Student: This site on the tail terminator mixes small alanine and threonine side chains with acidic groups and hydrophobic patches. How does a nanobody cover the nonpolar surface while giving the polar groups partners to replace water?

The target sequence is: MSTVTLAAQAIAKAALTGVPVSSIVTNDPARFVRITRIGGPRERFLDRARILVECYGSKPSGSPDTGWSETAATTLADAFQAASSGGPWAGLWVTDWSPDSLSDYANPDYPKHARFQFTGTLFVLRS

The starting nanobody is: EVQLLESGGGEVQPGGSLRLSCAASGFTFSDYSMSWYRQAPGKQREWVSVIFPGGFAFYAESVKGRFTISRDNAKNTLYLQMSSLRAEDTAVYYCAKRGLYYEGFYGYYWGQGTLVTVKP

The predicted pose of the binder on its target:
């Protein structure tokens, strides 16, 4: 379990009221966010954690909700960009955010959902 | 089509207050974060504040404690309540919405701006 992932989840929950956020999804809610660490070095005093953020959305009809998924991704990008102006997040201090890439890429394991995903580096002070 | 229309700017004395409004249309307002930026003469446009769909907000350090961002989702309107205004707050204030995927992840739609002048 990554403590940086807990900070990222806290940021996302603040930005998206009522949307489940976790690193593991055990049900099939209509709208949810998954956050996982995909790399990045952990230095003595600074964790430069590269994270993947996936925004899944489905409509009540059971079809993909591309509009909501994209909107959620843009909202979370704003939240990560602004995170150093607030905090602490899950007991951690975020000092910076460096965005990387964005893709619209369906997940065949979630056929009812659209998925917009992005990566970036969350810079977190270590203690 | 995304439209953002700022209003409420004007002249004010130092220490005074002003409330800016931004009327939004062409998108599902309640689903998006909304931001204020400002641009003083001869300077780059700078971020002021952002409010998220659930109402949580962040502020630039220079305005914390003096400015309050808020939104009325029923009226598709974004607000910025400014108080304890200083000369350095003089700028054109812009309402901003982040662009969609195909319009660039890091791009913004902007309003035309509203001028705030804090007299010496």
């Amino acid at each position: 379990m990554s403590t940086v992932t807990l900070a990222a989840q806290a940021i996302a929950k603040a930005a998206l009221t009522g949307v489940p956020v976790s690193s593991i999804v055990t049900n099939d809610p209509a709208r949810f966010v998954r956050i996982t660490r995909i790399g990045g070095p952990r230095e003595r005093f600074l964790d430069r954690a590269r994270i993947l953020v996936e925004c899944y959305g489905s409509k009540p009809s059971g079809s993909p909700d591309t509009g909501w998924s994209e909107t959620a991704a843009t909202t979370l990008a704003d939240a990560f960009q602004a995170a150093s102006s607030g905090g602490p997040w899950a007991g951690l201090w975020v000092t910076d955010w460096s965005p990387d890439s964005l893709s619209d890429y369906a997940n065949p394991d979630y056929p009812k959902h659209a998925r917009f995903q992005f990566t970036g580096t969350l810079f977190v002070l270590r203690s | 089509e995304v439209q953002l229309l700022e209003s409420g700017g004007g002249e004010v004395q130092p220490g005074g207050s002003l409330r800016l409004s931004c009327a939004a249309s062409g998108f599902t307002f309640s689903d998006y974060s909304m931001s204020w930026y400002r641009q003083a003469p001869g300077k780059q446009r700078e971020w002021v504040s952002v409010i998220f769909p659930g109402g949580f907000a962040f502020y630039a350090e220079s305005v914390k404690g003096r400015f309050t961002i808020s939104r009325d989702n029923a009226k598709n309107t974004l607000y910025l309540q400014m108080s304890s205004l200083r000369a350095e707050d003089t700028a054109v204030y812009y309402c901003a919405k982040r662009g969609l995927y195909y319009e660039g992840f890091y791009g913004y739609y902007w309003g035309q701006g509203t001028l705030v002048t804090v007299k010496p």

Tutor: We can compare substitutions against the parent sequence, meaning the best design so far. All structures and effects come from comparing computed models of the interface, and none is measured. Numbering is sequential along each chain and follows no antibody scheme.

Student: Should p.Ser33Tyr, in CDR1, go forward into affinity maturation?

Tutor: No; it is predicted to undermine binding. Neither the start nor the variant is placed reliably on the target, so contacts cannot explain why.

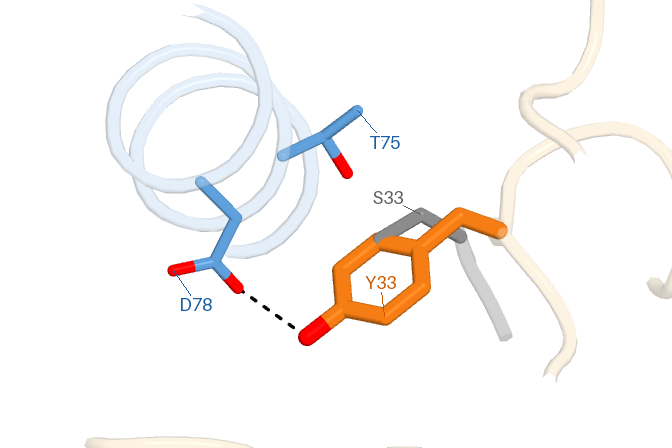
The p.Ser33Tyr substitution, with the old side chain in gray, the new one in orange, and target Thr75 and Asp78 in blue. Each close-up shows one of several predicted models, with close polar atoms joined by dashes; only those that persist from model to model count as bonds in the text.

Student: Rank p.Tyr101Asn, in CDR3, against the parent sequence. Which binds more strongly?

Tutor: The parent sequence, by prediction. An aromatic ring gives way to a short amide, but both binding arrangements are too uncertain to interpret.

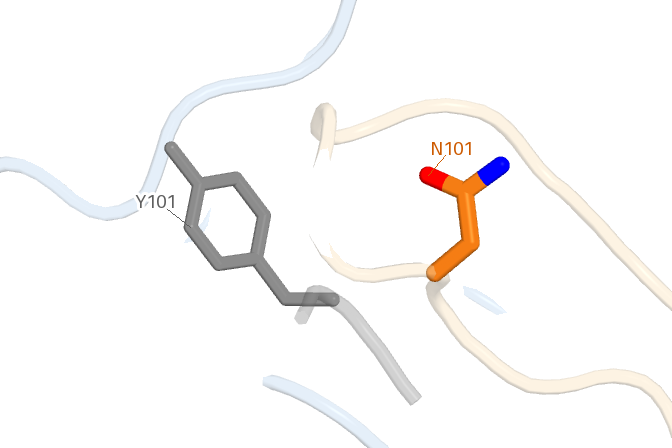
The p.Tyr101Asn substitution, with no target residue near enough to draw.

Student: Would p.Arg98Lys, also in CDR3, be preferred for engaging the target?

Tutor: No, the parent sequence is expected to bind better. Lysine keeps the charge but offers fewer hydrogen-bond donors. Without a dependable model of either complex, that explanation is only a guess.

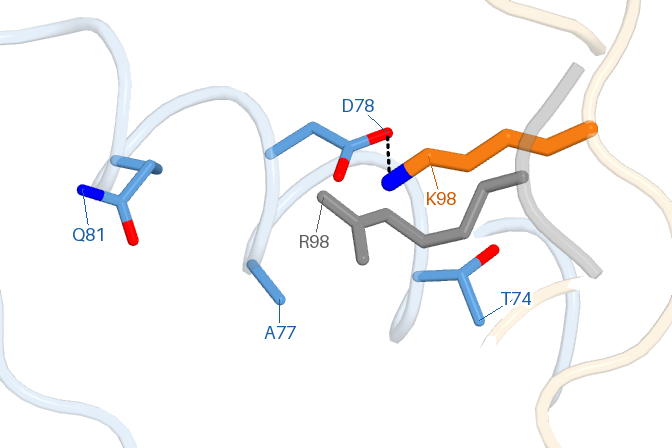
The p.Arg98Lys substitution beside target Thr74, Ala77, Asp78 and Gln81.

Student: Does p.Tyr102Ser, in CDR3, help or hurt?

Tutor: It helps predicted binding and enters the parent sequence. The previously uncertain complex now takes a defined arrangement, with binder Ser102 hydrogen-bonding to target Glu70 through both backbone and side chain. A hydroxyl close to the backbone may let the loop approach this carboxylate where a long aromatic side chain cannot.

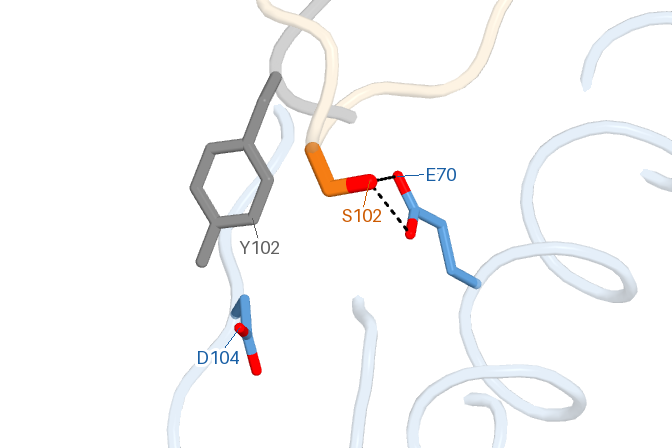
The p.Tyr102Ser substitution with target Glu70 and Asp104.

Student: How does p.Phe52Asn, in CDR2, change binding?

Tutor: It sharply erodes predicted binding. Binder Phe52 rests against target Ala15, Asp78 and Ala79, whereas the variant has no reliable placement. The small alanines probably leave room for a broad nonpolar ring, which a short amide cannot replace.

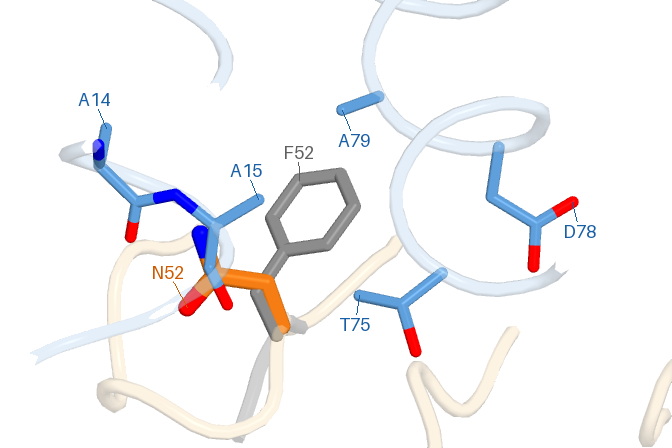
The p.Phe52Asn substitution near target Ala15, Asp78 and Ala79.

Student: With Ser102 now in the binder, should p.Tyr101Asn go forward?

Tutor: No; modelled binding is far weaker. Binder Tyr101 lies against target Leu102 and Phe116, while its backbone hydrogen-bonds to target Glu70. With asparagine, the arrangement becomes uncertain, which suggests that covering this hydrophobic patch helps seat CDR3.

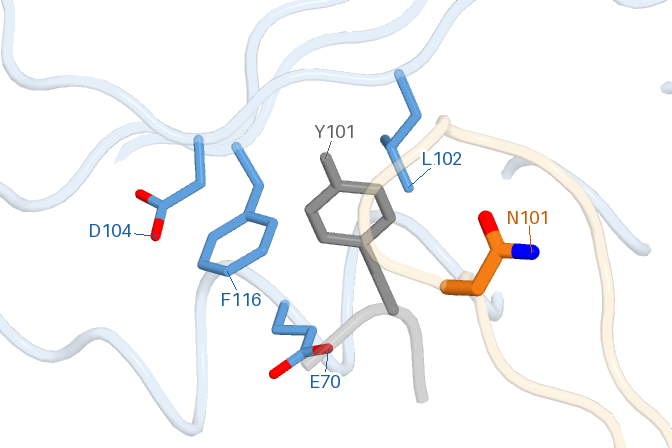
The p.Tyr101Asn substitution with target Glu70, Leu102, Asp104 and Phe116.

Student: Which ranks higher, p.Phe56Val in CDR2 or the parent sequence?

Tutor: The variant appears stronger in the prediction and is carried forward. Phenylalanine touches target Ala14 and Trp89, while valine keeps only Ala14. Binder Phe58 also loses contact with target Ser85 and Gly86. A smaller side chain might ease crowding, but these losses do not themselves explain the gain.

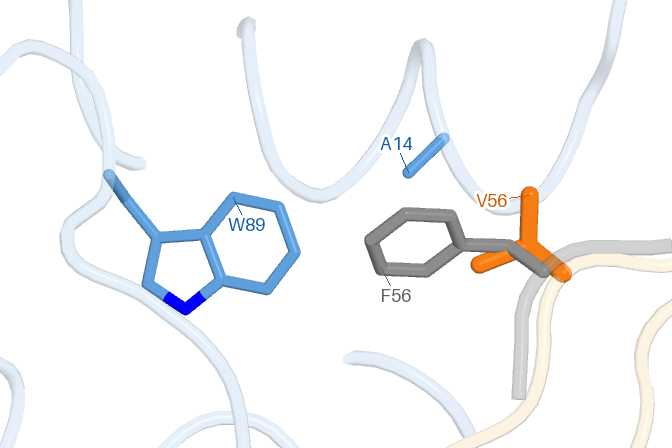
The p.Phe56Val substitution beside target Ala14 and Trp89.

Student: Would p.Arg98Leu be preferred over the parent sequence?

Tutor: No, the parent sequence is predicted to bind better. Binder Arg98 lies along target Thr74, Ala77 and Asp78, forming a salt bridge with Asp78 and a hydrogen bond to Gln81. Leucine still touches Thr74 and Asp78 but makes neither polar interaction, which probably accounts for the decline. Binder Leu100 also loses target Thr74.

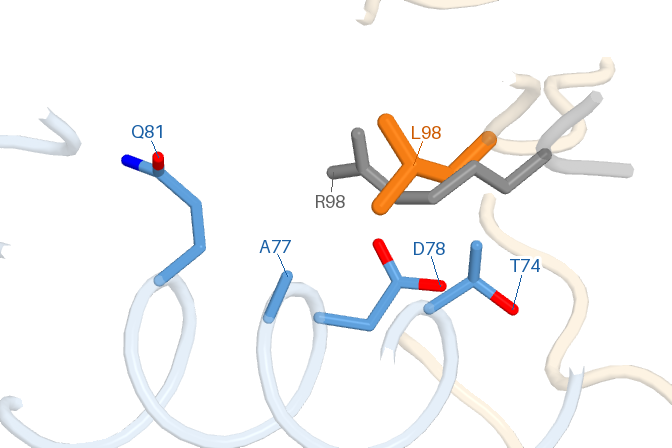
The p.Arg98Leu substitution with target Thr74, Ala77, Asp78 and Gln81.

Student: Does p.Leu100His, in CDR3, help or hurt?

Tutor: It hurts predicted binding badly. Binder Leu100 fits against target Glu70 and Thr74, and histidine leaves the complex poorly defined. Even polar residues have carbon surfaces, and leucine may fit these better than a flat, polar ring does.

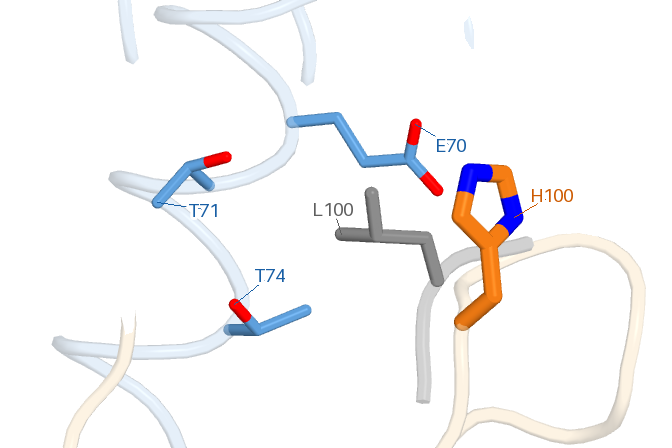
The p.Leu100His substitution near target Glu70, Thr71 and Thr74.

Student: What does p.Ser33Phe do to binding?

Tutor: It greatly weakens modelled binding. Binder Ser33 hydrogen-bonds to target Asp78, while the variant cannot be placed with confidence. Phenylalanine removes the hydroxyl and adds bulk. Since tyrosine also fares worse in its round despite having a hydroxyl, space is probably limited here.

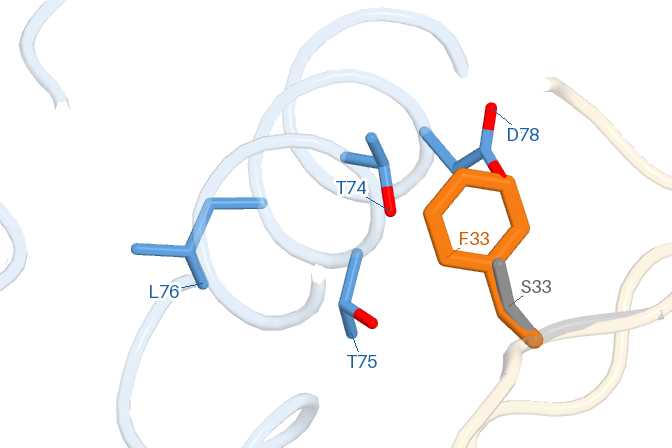
The p.Ser33Phe substitution with target Thr74, Thr75, Leu76 and Asp78.

Student: Should p.Gly54Asn, in CDR2, go into affinity maturation?

Tutor: Yes; it is predicted to boost binding and joins the parent sequence. Glycine only grazes target Thr17, whereas asparagine hydrogen-bonds to it and to the backbone of target Ala14 and Ala15. The amide plausibly satisfies exposed polar groups where that helix ends.

Other contacts shift too. Binder Tyr37 gains a hydrogen bond to target Gln81, and binder Phe105 gains packing against target Ala73 and Thr74. Meanwhile, binder Val56 loses target Ala14, binder Leu100 loses target Thr74, and binder Ser102 loses its backbone bond to target Glu70.

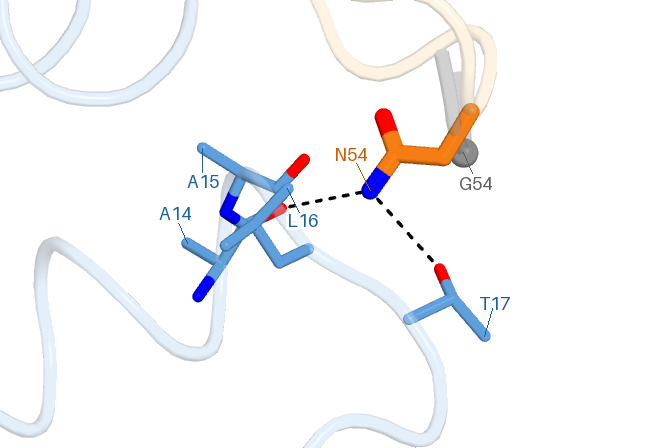
The p.Gly54Asn substitution beside target Ala14, Ala15, Leu16 and Thr17.

Student: Rank p.Tyr101His against the parent sequence. Which is stronger?

Tutor: Neither; predicted binding looks equivalent, so tyrosine stays. Histidine keeps contact with target Leu102, Asp104 and Phe116, though the contact with Ser103 and the backbone bond to Glu70 disappear. Set beside the asparagine rounds, this suggests that having a ring matters more than having tyrosine specifically.

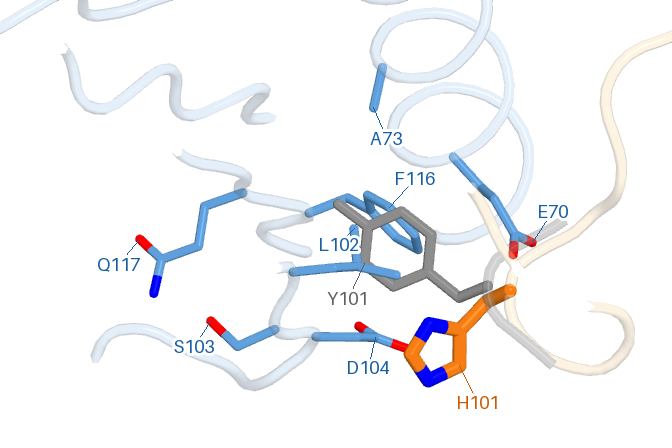
The p.Tyr101His substitution near target Glu70, Leu102, Ser103, Asp104 and Phe116.

Student: Would p.Arg98Asp be preferred for engaging the target?

Tutor: No, the parent sequence is expected to bind far better. Arginine pairs with target Asp78 and bonds to Gln81, while the aspartate variant has no settled placement. Putting a negative charge opposite Asp78 probably adds repulsion, which would explain a larger penalty than with neutral leucine.

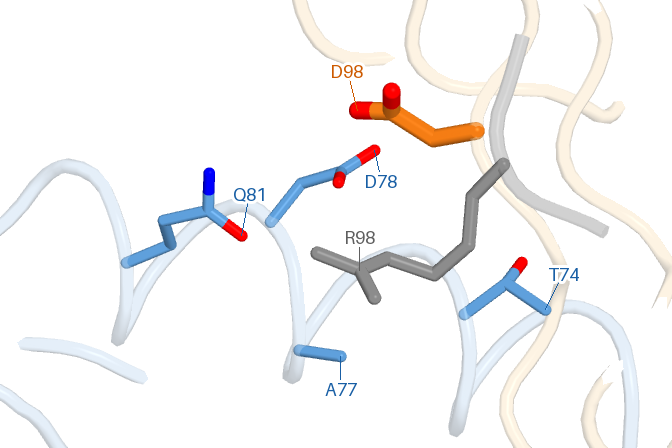
The p.Arg98Asp substitution with target Thr74, Ala77, Asp78 and Gln81.

Student: Does p.Phe58Leu, in CDR2, help or hurt?

Tutor: It helps in the prediction and is kept. Phenylalanine contacts target Ala82 and Trp89, while leucine retains only Ala82. As at binder position 56, a smaller aliphatic side chain gives up Trp89 and ranks higher. It may fit more comfortably, though the contacts leave the cause open.

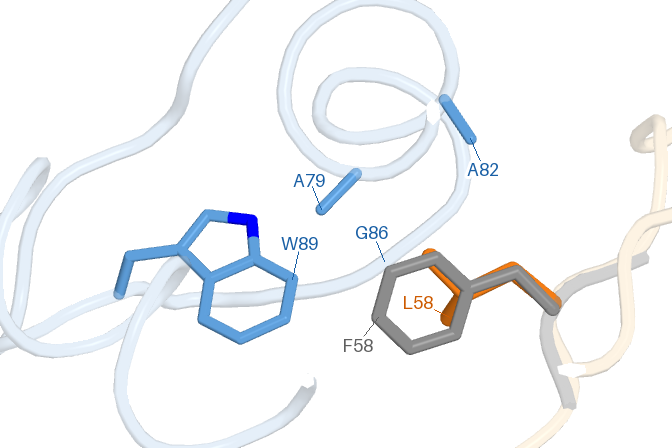
The p.Phe58Leu substitution beside target Ala79, Ala82, Gly86 and Trp89.

Student: Briefly, how does p.Phe52Arg change binding?

Tutor: It severely erodes computed binding. The ring's packing against target Ala15, Asp78 and Ala79 gives way to an uncertain complex. Although Asp78 is a potential charge partner, both arginine and asparagine fare poorly, so this spot seems to call for a nonpolar surface.

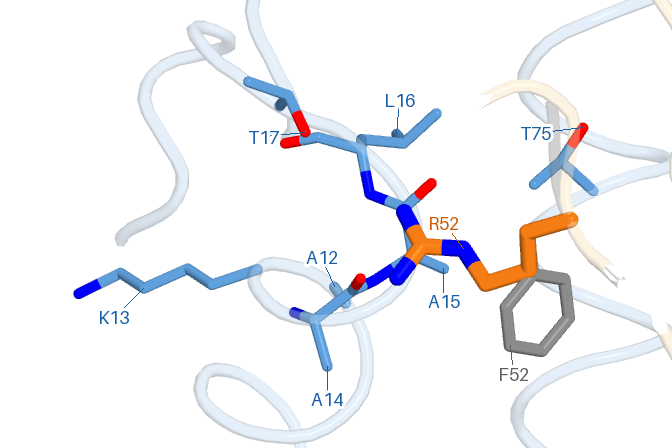
The p.Phe52Arg substitution near target Lys13, Ala14, Ala15, Thr17 and Thr75.

Student: Should p.Phe105Ile, in CDR3, go forward?

Tutor: It is optional; predicted binding seems unaffected, and the parent sequence keeps phenylalanine. That ring touches target Ala73, Thr74, Ala77, Leu102 and Phe116. Isoleucine makes no consistent contact, and binder Tyr106 also loses target Leu102. The contacts do not explain why this costs so little.

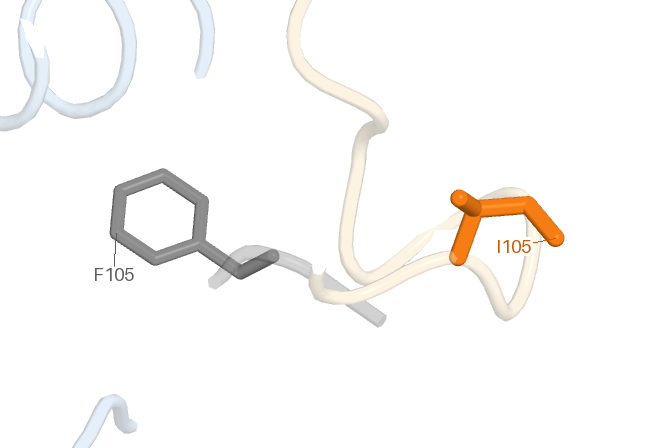
The p.Phe105Ile substitution, with no target residue close enough to show.

Student: Which design ranks best overall?

Tutor: The one carrying p.Tyr102Ser, p.Phe56Val, p.Gly54Asn and p.Phe58Leu. Its predicted binding is far better than the start's, and its interface is confidently modelled.

Its sequence is: EVQLLESGGGEVQPGGSLRLSCAASGFTFSDYSMSWYRQAPGKQREWVSVIFPNGVALYAESVKGRFTISRDNAKNTLYLQMSSLRAEDTAVYYCAKRGLYSEGFYGYYWGQGTLVTVKP

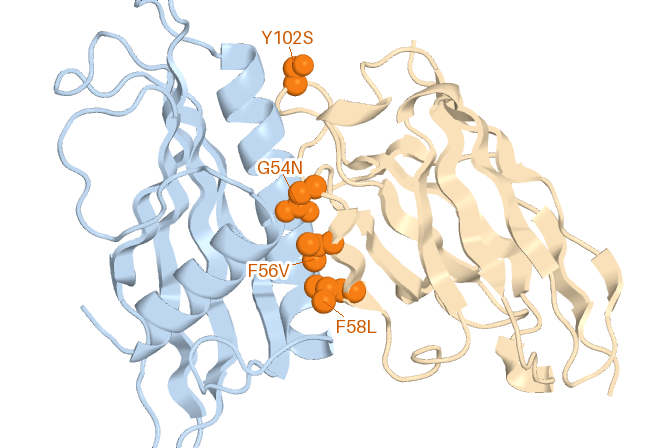
The whole final complex, with the target in pale blue, the binder in pale orange and the side chains that differ from the start as orange spheres.

Student: What does this target want from a binder?

Tutor: The predictions favor polar partners for its acidic helix. Target Asp78 takes a salt bridge from binder Arg98 and hydrogen bonds from binder Ser33 and Tyr108, while target Glu70 pairs with the binder's small Ser102. At the end of the other helix, binder Asn54 supplies an amide for the target's backbone.

They also favor well-sized packing groups on the binder: phenylalanine at 52 against the target's alanines, leucine at 100, a ring at 101 over the hydrophobic strand patch, and smaller aliphatic residues at 56 and 58. Binder Phe105 makes broad contact yet appears replaceable by isoleucine. Binder Tyr32, Tyr37, Trp47, Lys64 and Tyr106 also meet the target, but, as with Tyr108, no round tests their importance.

The predictions argue against bulky rings at binder positions 33 and 102, polar replacements at 52 and 100, a short amide at 101, and giving up arginine at 98, above all for a negative charge.